Stepwise substitutions in a nanobody directed at peptide methionine sulfoxide reductase MsrB

The target is peptide methionine sulfoxide reductase MsrB, an enzyme that returns oxidized methionine to its reduced form. Both the complexes and the binding outcomes described here are computed by modeling target and binder together; none is measured. Residues are numbered sequentially along each chain.

Target sequence: MSNTKPSERDLKSRLTDEQFQVTQQKGTERAFTGKYVDHKADGTYRCVCCDAELFSSTHKYDSGSGWPSFWLPLAGEAVRTVRDESHGMVRDEVVCSACGAHLGHVFPDGPEPTGLRYCINSASLDFAGDD

Starting nanobody sequence: QVQLQESGGGSVQAGGSLKLSCAASGRTDSIDAMGWFRQAPGQDREFVATILRDGRTYYADSVKGRFTISRDNAKNTGYLQMNSLKPEDTAVYYCAAIVSEGYGSMAPYEYWGQGTQVTVSS

Backbone model:
Amino acid sequence: MSNTKPSERDLKSRLTDEQFQVTQQKGTERAFTGKYVDHKADGTYRCVCCDAELFSSTHKYDSGSGWPSFWLPLAGEAVRTVRDESHGMVRDEVVCSACGAHLGHVFPDGPEPTGLRYCINSASLDFAGDD
Amino acid sequence: QVQLQESGGGSVQAGGSLKLSCAASGRTDSIDAMGWFRQAPGQDREFVATILRDGRTYYADSVKGRFTISRDNAKNTGYLQMNSLKPEDTAVYYCAAIVSEGYGSMAPYEYWGQGTQVTVSS
């Protein structure tokens, strides 16, 4: 579901430089540096920009990629994919459906049942624990 | 281009130790991370451990405290010291590398060795 799209000025004042660079400028955090790479708590990962619910901890797994990895989004419309052909390869960019924030990419090298790896920047996420 | 070759696999009784090696050749100065993965028959490939260029290390929960990953940059070789081995550690172990020239953002482990068998008997 779409939430209110924050203005660039509001985001710049609220987000860290890294969060802004990742979500608004299509940046990628350095592998293994994000706060959610090894994060195991039960809960929901929300868009850091608009607070939309994106991923559940129940779909998170250890991929060894250096970024938080999920085999399924929380709901089918939580994220959108956009074809990215940069760097001489084809990747599907993953964006927040509600506000368009850049989240990461999806690859077909994930585990069953989907075979997909949603490879997501920690800097694009804010975690809300169940407890 | 990077080539990886594992060695050091074998059979050991539960509680024992093995040390795996991963010799890298080619454009080894481009390696940002060296990792170990394992795959038992009928299972998905599982992440084991990785070491970054700057020496930071990460471990899967199932091996934390028992396995130690290291690298010798002068020899372009990574190592996995496996202690307190259990039958569930039985698998083919693969060395893999992330390089700076990969897919750019979120580059996957692009280079893989052939694998080395580790068998832990009770």

The starting design rests on the target through CDR2, CDR3 and one framework residue. In CDR2, Thr50, Leu52 and Tyr58 pack on target Phe32, and the Tyr58 side chain also hydrogen-bonds to the Phe32 backbone. Nearby, Asp54 forms a salt bridge with target Arg30, while Arg56 places a like charge close to the same residue. Framework Phe47 lies against target Ser63 and Gly64. In CDR3, Met106 is the most buried contact, surrounded by target Thr28, Trp67, Gly104, Cys119, Ile120 and Asn121. Ser105 makes a backbone hydrogen bond to target Arg91, and Tyr109 packs on target Gly64 and hydrogen-bonds to its backbone. This design is the first reference; a candidate replaces it only when predicted to bind better.

1. The first candidate carries Y109L, in CDR3. The predicted binding call for Y109L against the target is no change, and the reference stands. Tyr109 of the binder loses its side-chain hydrogen bond to target Gly64. Leu109 instead packs on target Ser65 and Arg117, and its backbone hydrogen-bonds to target Asp109. Binder Phe37 and Ala107 also gain contacts, to target Ser63 and Arg117 respectively. These new contacts plausibly offset the lost one.

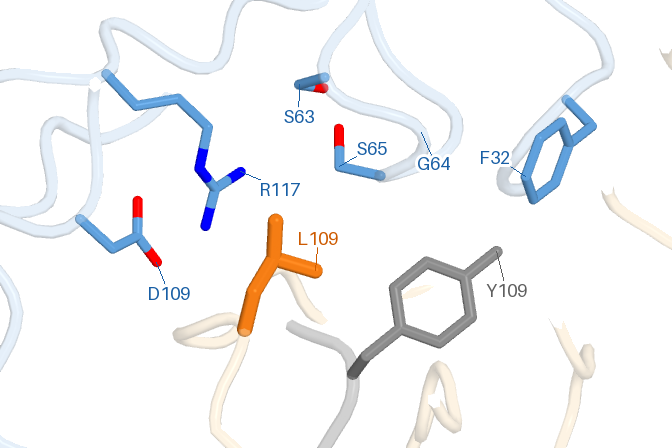
Close-up of Y109L, with the old side chain gray, the new one orange, and target residues including Gly64, Ser65, Asp109 and Arg117 blue. These views use one predicted model apiece and draw its polar contacts as dashes; some don't hold up in repeat predictions, and the text doesn't count them.

2. The next candidate carries Y103V, also in CDR3. The Y103V variant is predicted to be no different from the reference in binding, so the reference is kept. Neither Tyr103 nor Val103 holds a steady contact with the target, which fits the exchange of a large aromatic side chain for a small aliphatic one having little effect.

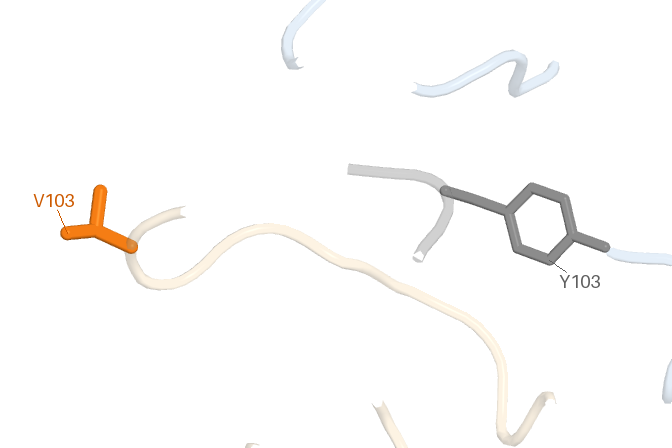
Close-up of Y103V, with the old binder laid onto the new pose; no target residue is close enough to be drawn.

3. This candidate carries M106L, at the center of CDR3. With M106L, the binder is predicted to rank far below the reference, which is retained. Met106 fills the pocket lined by target Thr28, Trp67, Gly104, Cys119, Ile120 and Asn121. The model of the leucine variant does not settle into a reliable pose, so its contacts cannot be read. Leucine is also nonpolar but shorter and branched, and may fill this pocket less well.

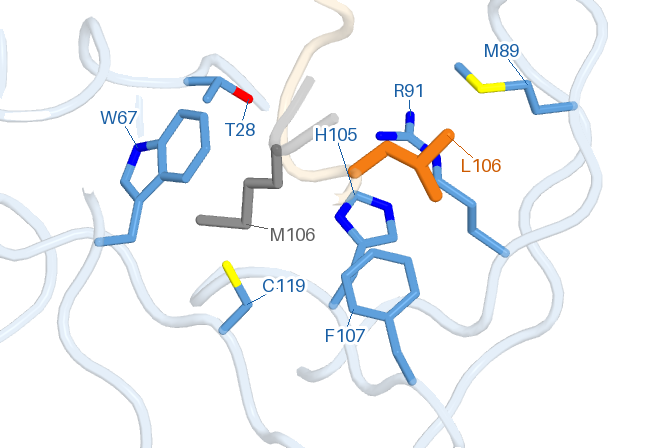
Close-up of M106L, with target residues including Thr28, Trp67, Phe107 and Cys119.

4. The candidate T50K/R56V/Y58L/Y103W changes three CDR2 positions and one in CDR3. With these substitutions in place, predicted binding is far weaker than for the reference, which remains. Thr50 and Tyr58 both pack on target Phe32, Arg56 sits near the like-charged target Arg30, and Tyr103 has no steady contact. No trustworthy pose emerges for the variant. Leu58 has no hydroxyl with which to keep the tyrosine's hydrogen bond to Phe32, but the four substitutions cannot be separated.

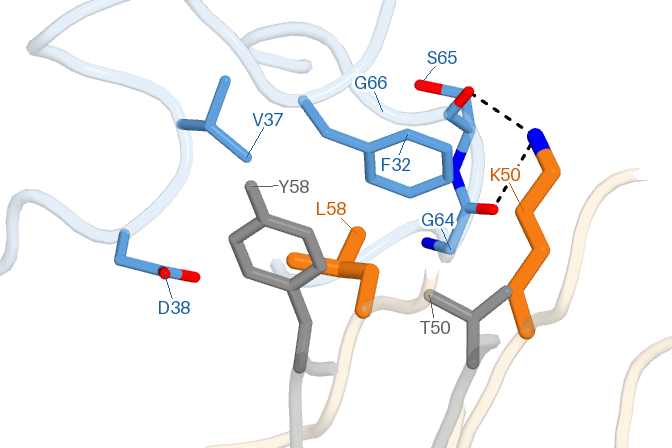
Close-up of T50K and Y58L, with target residues including Phe32, Gly64 and Ser65.

5. This candidate carries A33R, in CDR1. The predicted binding call for A33R against the target is a large gain, and the variant becomes the reference. Ala33 has no steady contact with the target. The Arg33 side chain hydrogen-bonds to the backbone of target Ser65 and packs on target Trp67. Binder Ala107 and Tyr109 also gain backbone hydrogen bonds, to target Arg117 and Asp109. The likely reason is that a long, polar side chain reaches a surface that alanine leaves untouched.

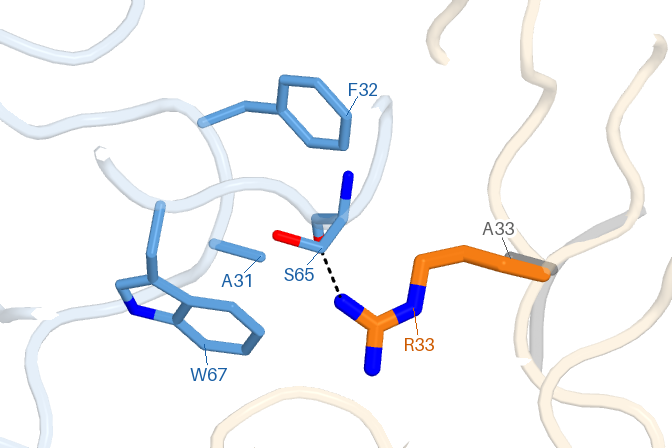
Close-up of A33R, with the old binder laid onto the new pose and target Ala31, Phe32, Ser65 and Trp67 drawn.

6. The candidate R56N/Y103D/S105Y/A107V spans CDR2 and CDR3. This variant is predicted to be a stronger binder than the reference and takes its place. Ser105 only grazes the target, whereas Tyr105 packs on target His87 and Met89 and hydrogen-bonds to His87. Asn56 removes the like charge near target Arg30, Asp103 has no steady contact, and Val107 makes only light ones. Some contacts disappear, including the packing of Arg33 on target Trp67. The aromatic, hydroxyl-bearing Tyr105 may account for much of the gain, though no variant isolates it.

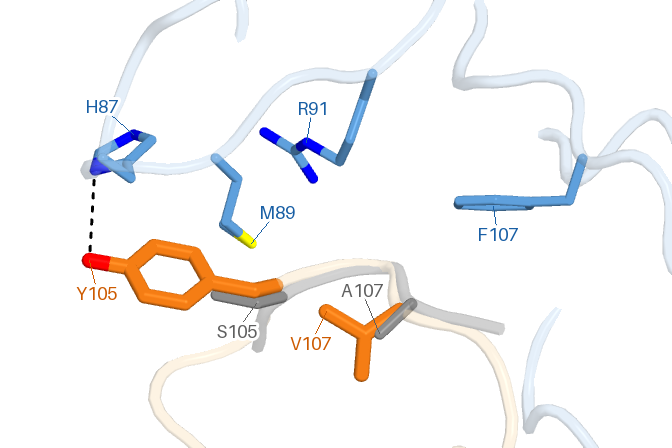
Close-up of S105Y and A107V, with target His87, Met89, Arg91 and Phe107.

7. This candidate carries G102Y, in CDR3. With G102Y, the binder is predicted to rank above the reference, and the substitution is carried forward. Gly102 has no side chain to offer and makes no steady contact; Tyr102 packs on target Met89. A large aromatic ring against a nonpolar methionine is a plausible source of the improvement.

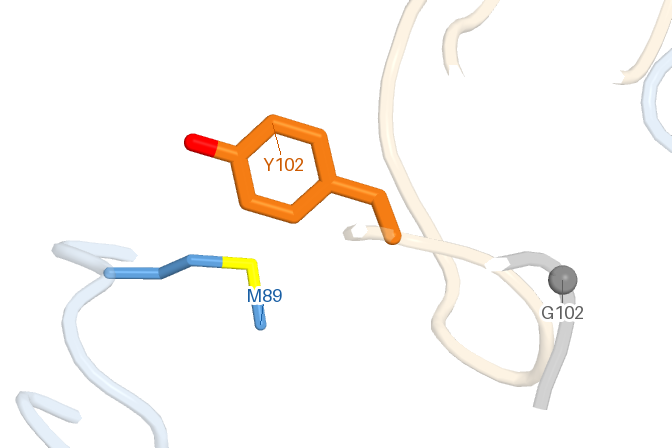
Close-up of G102Y, with the old binder laid onto the new pose and target Met89 drawn.

8. This candidate carries G104Y, two residues further along CDR3. With G104Y in place, predicted binding is weaker than for the reference, which is unchanged. Gly104 merely brushes target Thr28, while Tyr104 packs on target Arg30. The added contact does not explain the loss; the bulk of tyrosine may be poorly accommodated at this point in the loop.

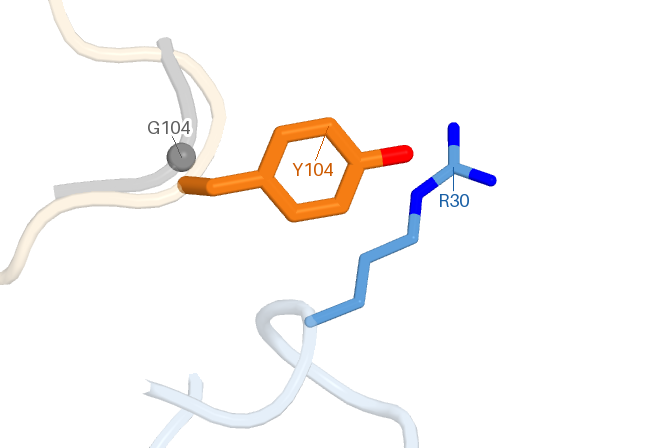
Close-up of G104Y, with target Arg30.

9. The candidate D32E/V99T/E110Q changes one CDR1 and two CDR3 positions. The predicted binding call for these substitutions is a gain, and all three enter the reference. None of the residues, old or new, has a steady contact with the target. The contacts therefore give no explanation, and the gain cannot be assigned to any one substitution.

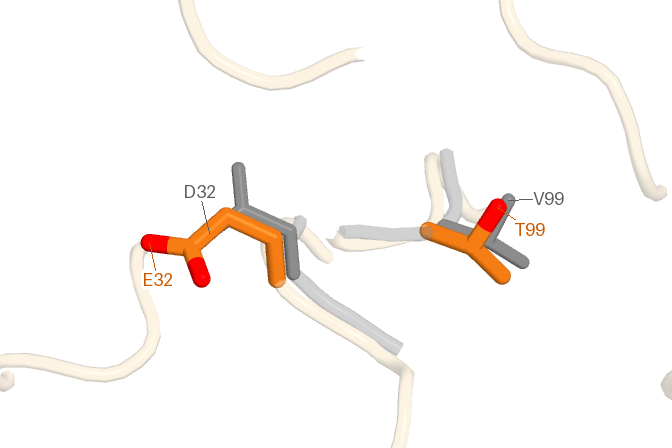
Close-up of D32E and V99T; no target residue is close enough to be drawn.

10. The candidate R33M/Y58V/Y109L touches all three CDRs. This variant is predicted to be a far weaker binder than the reference, which stays in place. Met33 gives up the arginine's hydrogen bond to the Ser65 backbone and packs on target Phe32 instead. Val58 still packs on Phe32, and Leu109 makes only light contact with target Asp109. Phe47 and Val107 of the binder gain contacts that do not compensate. Loss of the polar Arg33 contact is a likely contributor, but the substitutions are not separated.

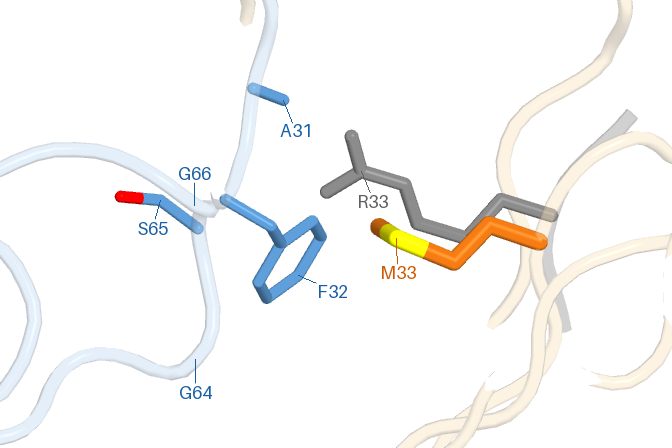
Close-up of R33M, with target residues including Phe32, Gly64 and Ser65.

11. This candidate carries V107G, in CDR3. With V107G, the binder is predicted to rank below the reference, which is kept. Val107 lightly touches target Met89, Phe107 and Arg117; Gly107 loses the touch on Met89. Tyr109 of the binder regains a hydrogen bond to the Gly64 backbone, without rescuing the prediction. The loss may reflect the missing nonpolar side chain.

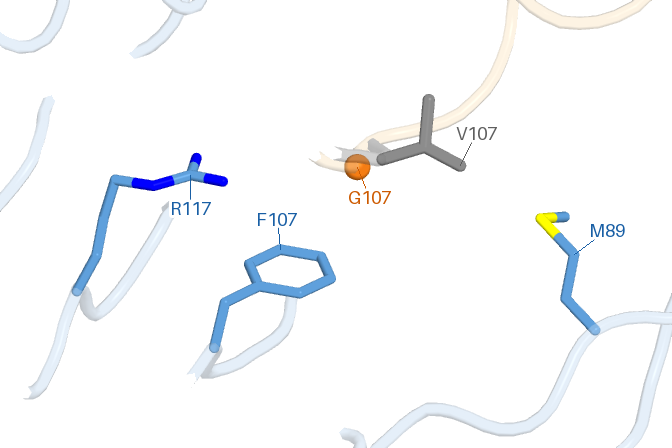
Close-up of V107G, with target Met89, Phe107 and Arg117.

12. The candidate Y58H/Y102K/G104P/Y105F changes one CDR2 and three CDR3 positions. With these in place, predicted binding is about the same as for the reference, which is not replaced. His58 still packs on target Phe32. Lys102 largely loses the packing on target Met89, but Val107 now packs there. Phe105 keeps the contacts with target His87 and Met89 without the hydrogen bond. The retained aromatic packing may help to hold binding level, although opposing effects could be hidden.

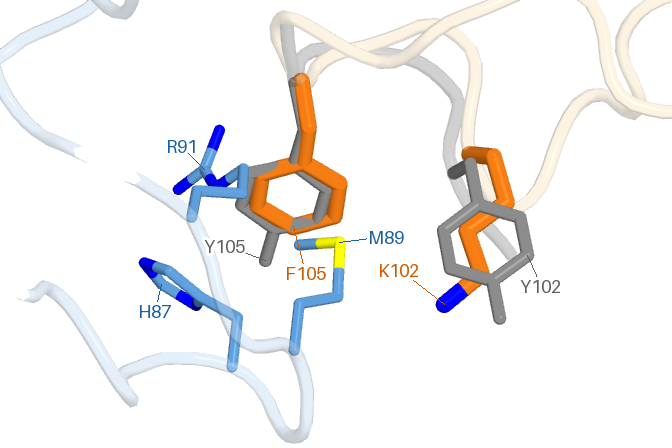
Close-up of Y105F and Y102K, with target His87, Met89 and Arg91.

13. The candidate R33I/Y58F/G104S/M106L spans all three CDRs. The predicted binding call for this combination is a large loss, and the reference holds. Ile33 packs on target Phe32 but cannot make the arginine's hydrogen bond to Ser65. Leu106 keeps much of the methionine's pocket yet loses target Ile120 and Asn121. Phe58 still packs on Phe32, and Ser104 only brushes Thr28. Asp103 of the binder gains a salt bridge with target Arg30, which is not enough. The changes at 33 and 106 are both plausible causes, and neither is isolated.

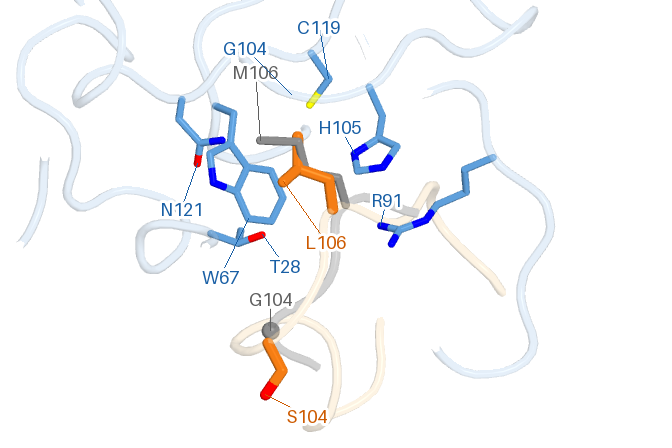
Close-up of M106L and G104S, with target residues including Thr28, Trp67, Gly104 and Cys119.

14. This candidate carries P108A, in CDR3. The P108A variant is predicted to be no different from the reference in binding, so proline stays. Pro108 packs on target Phe107, whereas Ala108 only skims Phe107, Asp109 and Arg117. Val107 of the binder gains a backbone hydrogen bond to target Arg117, which may make up for the thinner packing.

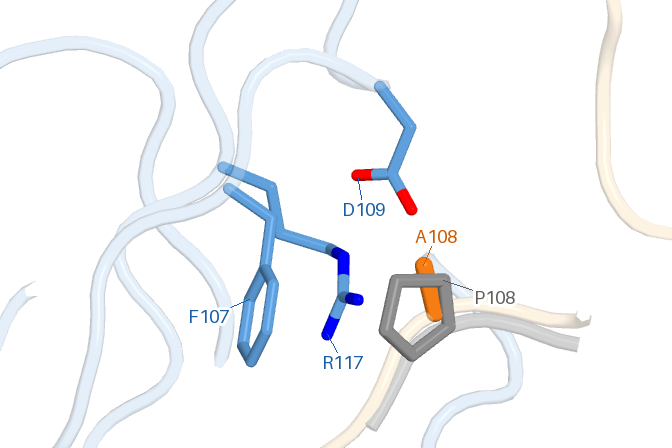
Close-up of P108A, with target Phe107, Asp109 and Arg117.

15. This candidate carries D54W, in CDR2. With D54W, the binder is predicted to rank alongside the reference, which is retained. Asp54 now only grazes target Arg30, and Trp54 has no steady contact. With so little contact to lose, an unchanged prediction is unsurprising, despite the opposite charges of Asp54 and Arg30.

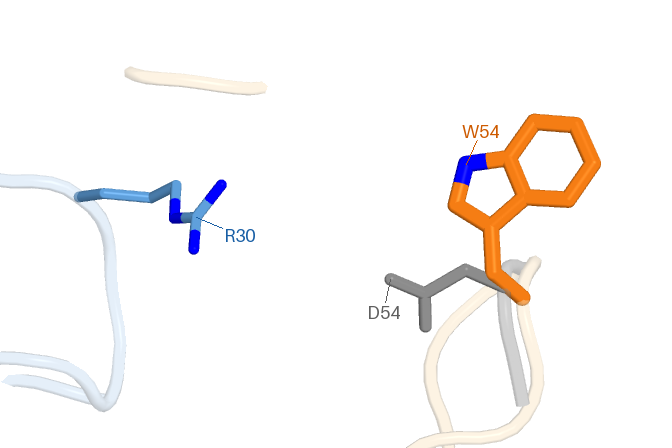
Close-up of D54W, with target Arg30.

16. The candidate T50V/Y58W/M106D/Y109I changes two CDR2 and two CDR3 positions. With these in place, predicted binding is weaker than for the reference, which stands. Val50 and Trp58 still pack on target Phe32, and Ile109 loses a light touch on Gly64. Asp106 gains a salt bridge with target Arg91 and a hydrogen bond to target His105, but gives up contacts with Thr28, Gly104, Phe107, Ile120 and Asn121. A charged, shorter side chain probably suits this largely nonpolar pocket poorly, though the combination leaves this untested.

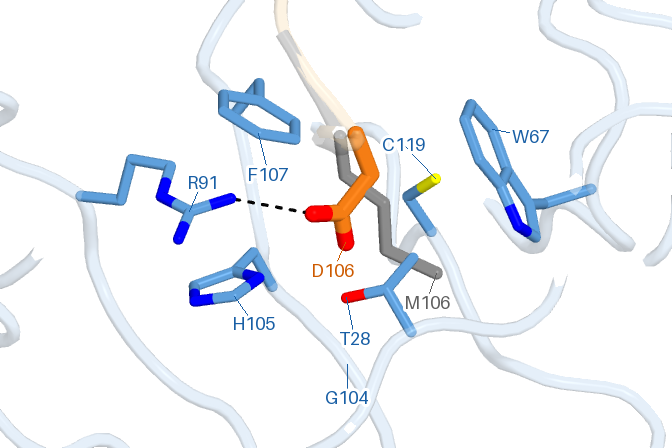
Close-up of M106D, with target residues including Trp67, Arg91, His105 and Cys119.

The overall best is the reference established by candidate 9. It carries A33R, R56N, Y103D, S105Y, A107V, G102Y, D32E, V99T and E110Q, and is predicted to bind far better than the starting design.

Final nanobody sequence: QVQLQESGGGSVQAGGSLKLSCAASGRTDSIERMGWFRQAPGQDREFVATILRDGNTYYADSVKGRFTISRDNAKNTGYLQMNSLKPEDTAVYYCAAITSEYDGYMVPYQYWGQGTQVTVSS

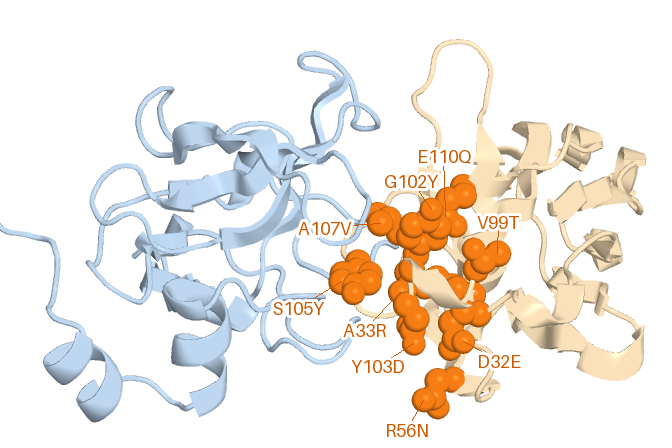
The whole final complex, with the target pale blue, the binder pale orange, and side chains that differ from the start shown as orange spheres.

What this target wants from a binder, as far as the predictions show, is a well-filled pocket with aromatic and polar contacts around it. Binder position 106 carries the center: the predictions favor methionine among target Thr28, Trp67, Gly104, Phe107, Cys119, Ile120 and Asn121. Leucine alone is predicted to be much worse, and aspartate appears only in a weaker combination. Position 33 favors arginine, whose side chain reaches the Ser65 backbone; methionine and isoleucine there occur only in much weaker combinations.

Around target His87 and Met89, the predictions favor an aromatic residue at 105 and tyrosine at 102, although lysine at 102 is tolerated within one mixed candidate. Position 107 favors valine over glycine. At 104, tyrosine is best avoided, while glycine is a safe choice. Position 58 keeps its packing on target Phe32 with several side chains, so its exact preference remains open. Positions 54, 108 and, in the starting design, 109 tolerate the single changes tried. Framework Asp44 and Asp61 also meet the target in the final model, at Pro111 and Glu112 and at Lys40, but no substitution tests them. A new contact alone is a poor guide: Tyr104 gains one and is still predicted to weaken binding.